# A nanobody against the peptidase domain of LtxB

The surface covered by this nanobody was made of several strands, a loop and neighbouring helices, with hydrophobic side chains lying among polar and charged ones. It belongs to the peptidase C39 domain of LtxB, the leukotoxin export ATP-binding protein of Aggregatibacter actinomycetemcomitans.

Target sequence: QKNTNLALQALEVLAQYHNISINPEEIKHKFDIDGHGLNQTKWLLAAKSLGLKVRTANKTVDRLPFLHLPALAWRDDGEHFILLKIDQETDRYLIFDLIQKNPIVLDKNEFEERYQSKVILI

Starting nanobody: QLQLVESGGGLVQAGGSMRLSCAASGTVIPSAMGWHRQAPGKQRELVAKIYEPLKIYDDSVKGRFTISRDNTKNTVYLQMNSLKVEDTAVYYCAAWIATKILKAYWGQGTQVTVSS

Residues are numbered sequentially along each chain, without an antibody scheme. Every binding outcome here was computed from predicted structures, and nothing was measured.

At the start, the binder's CDR2 lay against target helix residues V13, Q16 and Y17 and strand residues including L84, F96 and P103. Its CDR3 met target Q100, N102, P103 and E110. Each mutant was made from the best design so far and compared with it.

## CDR2 and CDR3 across the helix and strands

The I56F/A98P/T99R mutant was predicted to bind more strongly than the starting design. Binder I56 had rested against target F96 and K101, and the larger phenylalanine kept both while reaching V13. Proline at binder position 98 met target P103 as alanine had, and arginine at 99, like threonine, only grazed target I104 and V105. Fuller hydrophobic packing or a stiffer CDR3 could have helped, but no mutation was tested alone. All three were carried forward.

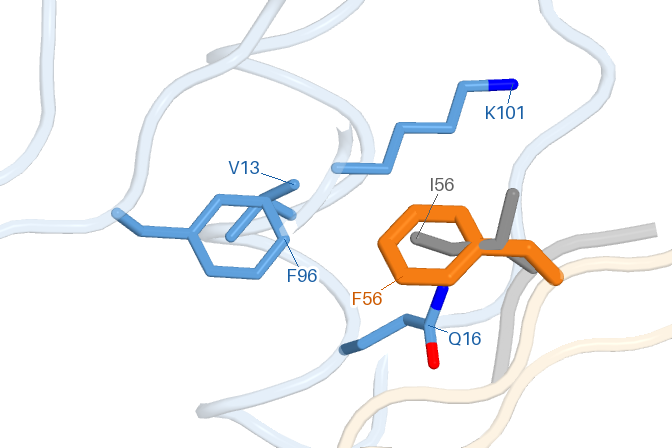
Binder I56F, with the old side chain in gray, the new one in orange, and target V13, Q16, F96 and K101 in blue. In every panel, a dashed line is a polar contact in that particular model; the text counts only contacts that most of the models share.

With L54V, predicted affinity sank below that of the best design so far. The binder's leucine had touched target V13, Q16, Y17 and F96, whereas the shorter valine reached only V13 and Y17. Contacts shifted elsewhere too: binder P53 picked up target Q16, for example, while binder K100 lost its salt bridge to target E110. Leucine probably suited this site because it could span the helix and the strand, and it was retained.

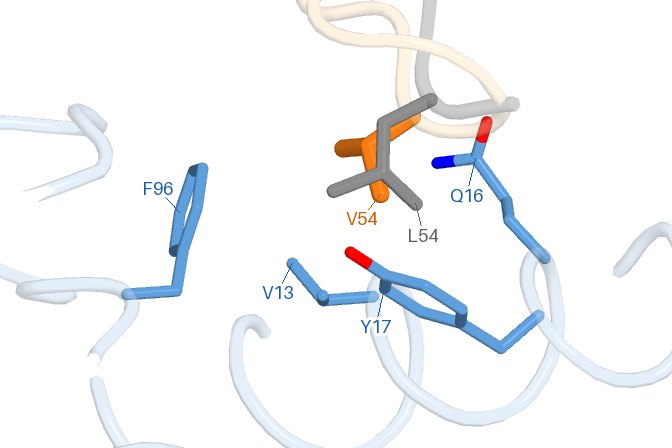
Binder L54V beside target V13, Q16, Y17 and F96.

For S31M/K49H/R99V, modelled binding was severely impaired. Binder K49 had lain against target K101 and hydrogen-bonded to the backbone of Q100 and K101, while binder S31 and R99 had only brushed the target. The mutant could not be placed reliably, so its contacts were unknown. Histidine is shorter than lysine and may have failed to reach that backbone, although the other mutations could share the blame.

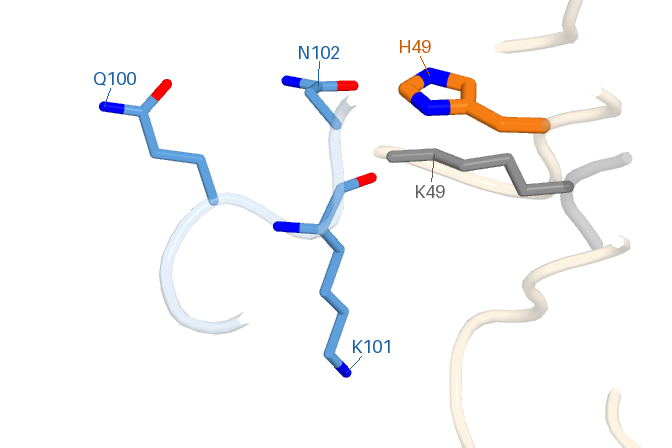
Binder K49H with target Q100, K101 and N102.

The Y51F mutant seemed, in the prediction, to bind less strongly than the best design so far. Phenylalanine sat against target L84, F96 and P103 just as the binder's tyrosine had, and the only contact lost was elsewhere, between binder L102 and target Q100. The tyrosine hydroxyl apparently contributed something, but the contacts did not show what.

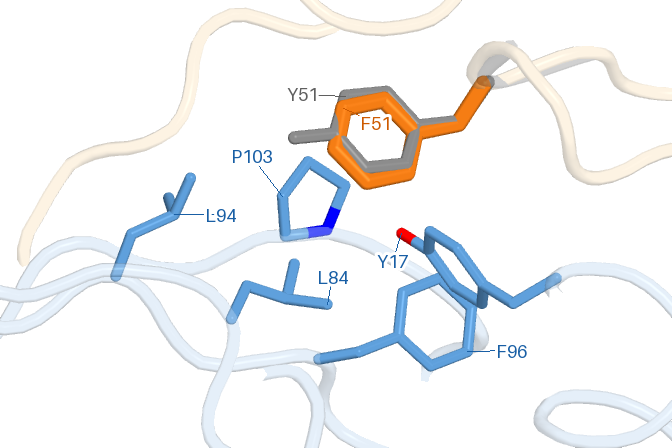
Binder Y51F among target Y17, L84, L94, F96 and P103.

## From target E110 to the patch around target F96

The computed affinity of K100H slipped slightly below that of the best design so far. The binder's lysine had leaned on target E110 and formed a salt bridge with it. Histidine, mostly uncharged at neutral pH, stayed against E110 and made a hydrogen bond instead. The small cost suggested that little depended on the charge pair.

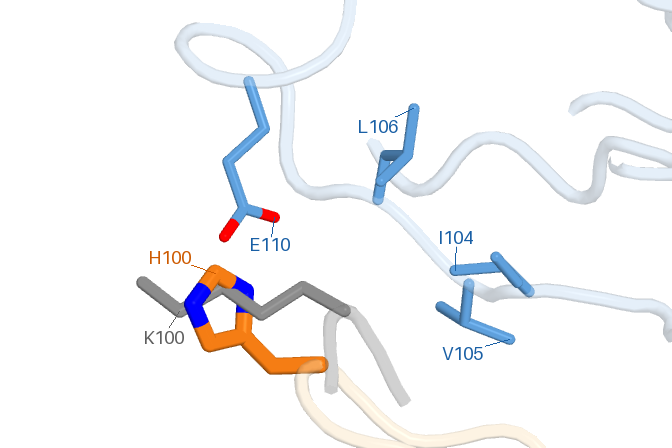
Binder K100H near target I104, V105, L106 and E110.

In K49H/W96S/L102Y, predicted binding suffered greatly. All three original binder residues had held one stretch of the target: K49 at the backbone of Q100 and K101, W96 against N102, and L102 against Q100, N102 and I104. No trustworthy arrangement emerged for the mutant. K49H had now appeared in two large losses, but always with other mutations, so its own share remained uncertain.

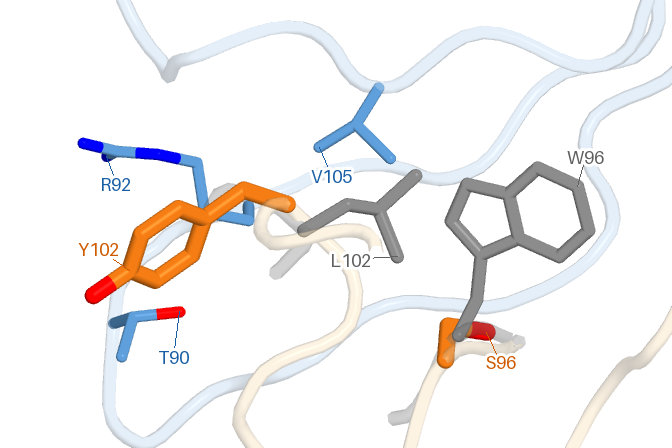
Binder L102Y and W96S with target T90, R92 and V105, the old binder overlaid on the new pose.

The Y51E mutant was expected to bind far less strongly than the best design so far. The binder's tyrosine ring had covered target L84, F96 and P103, and with glutamate the prediction settled on no dependable complex. A charged carboxylate is costly to bury against nonpolar side chains, which probably compounded the loss of the ring.

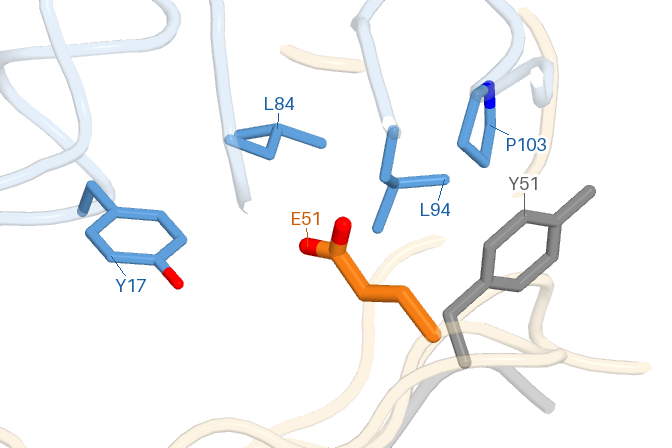
Binder Y51E with target Y17, L84, L94 and P103, the old binder overlaid on the new pose.

With K100P, predicted affinity stayed about level with the best design so far. Proline gave up the salt bridge to target E110 and made no lasting contact of its own. Binder P98 also left target P103, but binder S31 moved against that residue and binder R99 against target V105. These gains may have offset the losses, and the salt bridge appeared dispensable in this setting. The mutation was not carried forward.

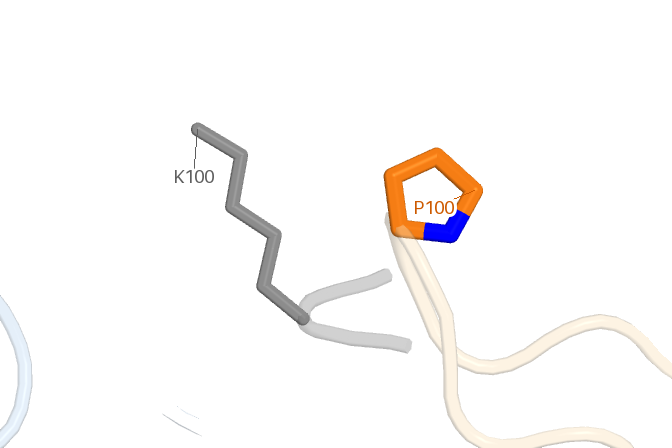
Binder K100P, the old binder overlaid on the new pose, with no target residue close enough to draw.

Modelled binding was much poorer for Y51V/P53V/L54M. In the binder, V51 lost target L84, V53 still met target Y17, and M54 lost target Q16 and F96. Binder K49, F56 and W96 also gave up contacts along target Q100 to N102. Binder E52 gained a hydrogen bond to target Y17 and a salt bridge to target K85, but these evidently did not make up for the thinner packing. The loss could not be assigned to any one mutation.

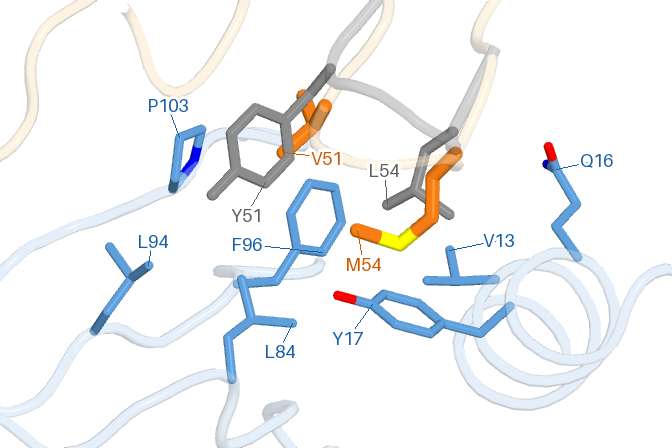
Binder L54M and Y51V among target V13, Q16, Y17, L84, L94, F96 and P103.

The Y51I mutant appeared in the model to bind far more weakly than the best design so far. Where the binder's tyrosine had spanned target L84, F96 and P103, isoleucine yielded no credible placement. Isoleucine is thoroughly nonpolar, so hydrophobicity alone was not enough. Taken with the milder loss for phenylalanine, this suggested that the patch needed a broad, flat aromatic ring.

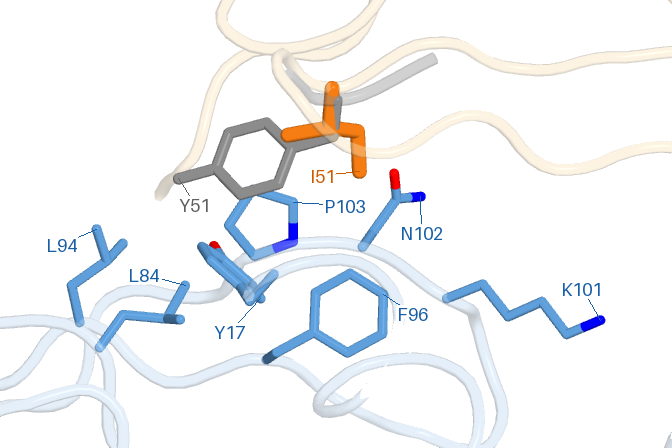
Binder Y51I with target Y17, L84, L94, F96, K101, N102 and P103.

## CDR3 along the target strand from N102 to V105

The predicted affinity of P98I/K100Y/L102V fell far below that of the best design so far. Binder P98 had met target P103, binder K100 had paired with target E110, and binder L102 had covered target Q100, N102 and I104. The mutant's position was too uncertain to read contacts from. Replacing a proline and introducing two beta-branched residues may have reshaped CDR3, though the individual effects could not be separated.

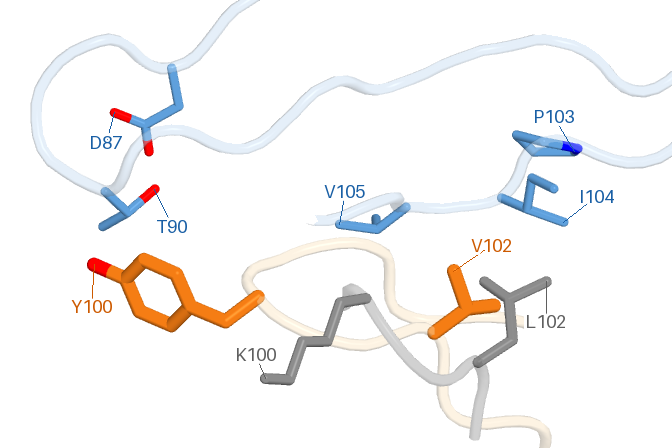
Binder L102V and K100Y with target D87, T90, P103, I104 and V105, the old binder overlaid on the new pose.

For P98Q, computed binding was impaired. The binder's proline had rested on target P103, whereas glutamine lay against V105. Binder K49 also lost its hydrogen bond to the backbone of target Q100, and binder W96 and K100 lost their packing against target N102 and E110, respectively. Such scattered losses suggested that a compact residue at 98 helped seat the surrounding interface.

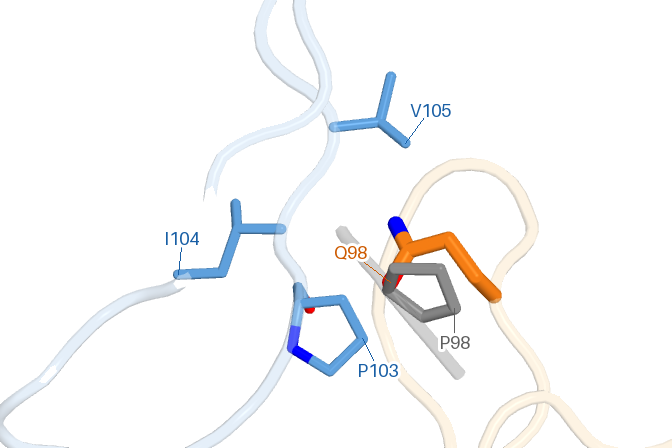
Binder P98Q beside target P103, I104 and V105.

The L54M/P98W/K100L mutant was predicted to bind much less strongly than the best design so far. It altered the binder's contacts with the target helix and F96, with P103 and with E110 all at once, and no reliable complex resulted. A bulky tryptophan may have fitted poorly where proline had been, but the other mutations could also have contributed.

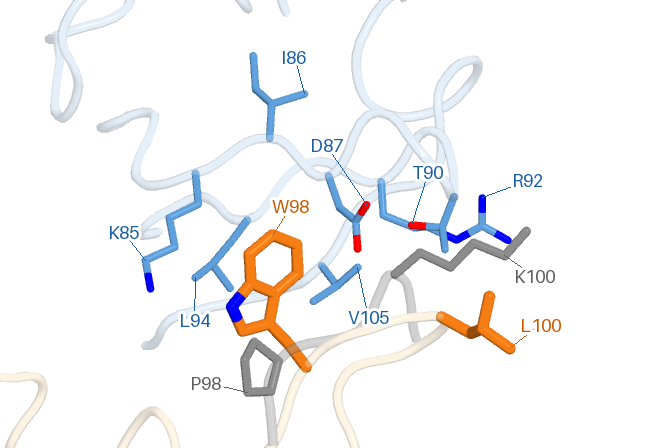
Binder P98W and K100L with target K85, I86, D87, T90, R92, L94 and V105, the old binder overlaid on the new pose.

With K100W, expected affinity dropped below that of the best design so far. Tryptophan only skimmed target V105 and E110, while binder P98 lost target P103 and binder L102 lost target Q100. New contacts, including a salt bridge from binder D59 to target K2, did not compensate. Since proline had shed the E110 salt bridge without apparent cost, the bulk of tryptophan was the likelier problem.

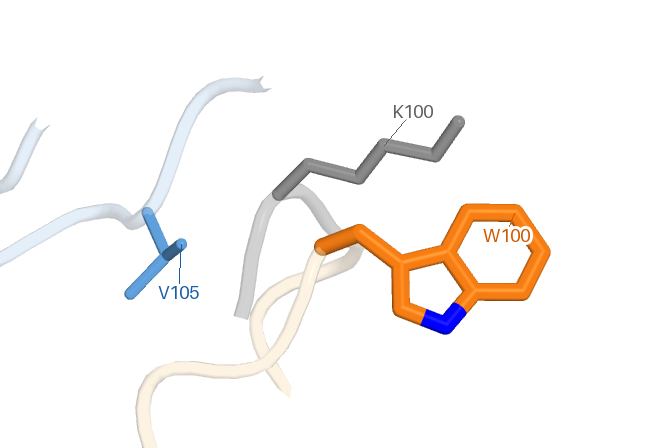
Binder K100W near target V105, the old binder overlaid on the new pose.

For L102P, modelled binding was improved. Proline touched target Q100, N102 and I104, just as the binder's leucine had, so the contacts did not explain the gain. Its ring restricts the backbone and may have held CDR3 closer to its bound shape. This mutation was carried forward.

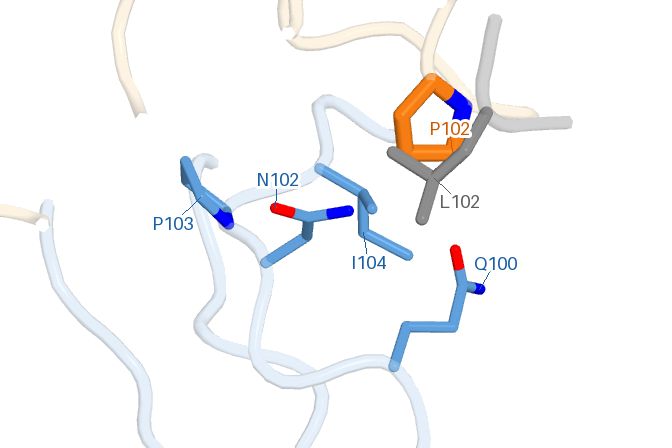
Binder L102P beside target Q100, N102, P103 and I104.

## CDR1 at the rim

The P30N mutant seemed, by prediction, to bind slightly more strongly than the best design so far. The binder's proline had made no consistent target contact, and asparagine only just reached target P103, while binder P102 lost touch with target Q100. Those changes hardly accounted for the small gain, which might have come from a freer CDR1 backbone. The mutation was kept.

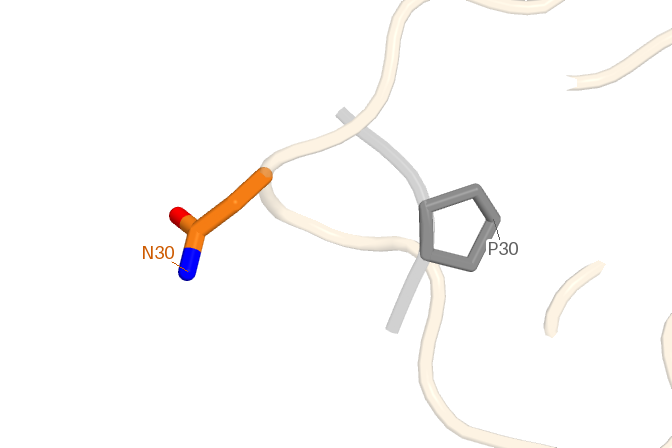
Binder P30N, the old binder overlaid on the new pose, with no target residue near enough to show.

## The interface as a whole

The best design overall carried P30N/I56F/A98P/T99R/L102P and was predicted to bind far better than the start.

Final nanobody: QLQLVESGGGLVQAGGSMRLSCAASGTVINSAMGWHRQAPGKQRELVAKIYEPLKFYDDSVKGRFTISRDNTKNTVYLQMNSLKVEDTAVYYCAAWIPRKIPKAYWGQGTQVTVSS

Its interface was modelled with confidence and included backbone-to-backbone hydrogen bonds from binder R99 and K100 to target V105, which the start had lacked.

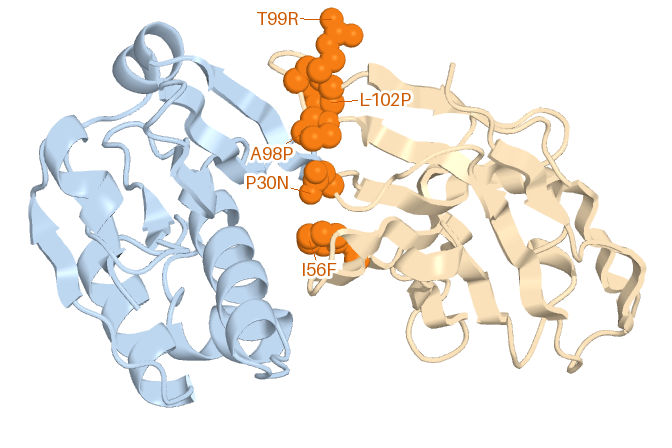
The final complex, with the target in pale blue, the binder in pale orange and side chains that differ from the start as orange spheres.

The predictions favored a binder anchored by CDR2, with tyrosine at 51 over target L84, F96 and P103, and leucine at 54 bridging the target helix and F96. The best design also had phenylalanine at 56 reaching target V13, lysine at 49 bonding to the backbone of target Q100 and K101, and tryptophan at 96 against target N102, though none of these positions was varied alone. In CDR3, the predictions preferred compact prolines at 98 and 102 along the target strand, and accepted either lysine or proline at 100.

They disfavored replacing binder Y51, above all with a nonaromatic residue, as well as shortening binder L54 or putting a longer side chain at 98. Aromatic residues at 100 were also best avoided, with histidine predicted to cost a little and tryptophan more.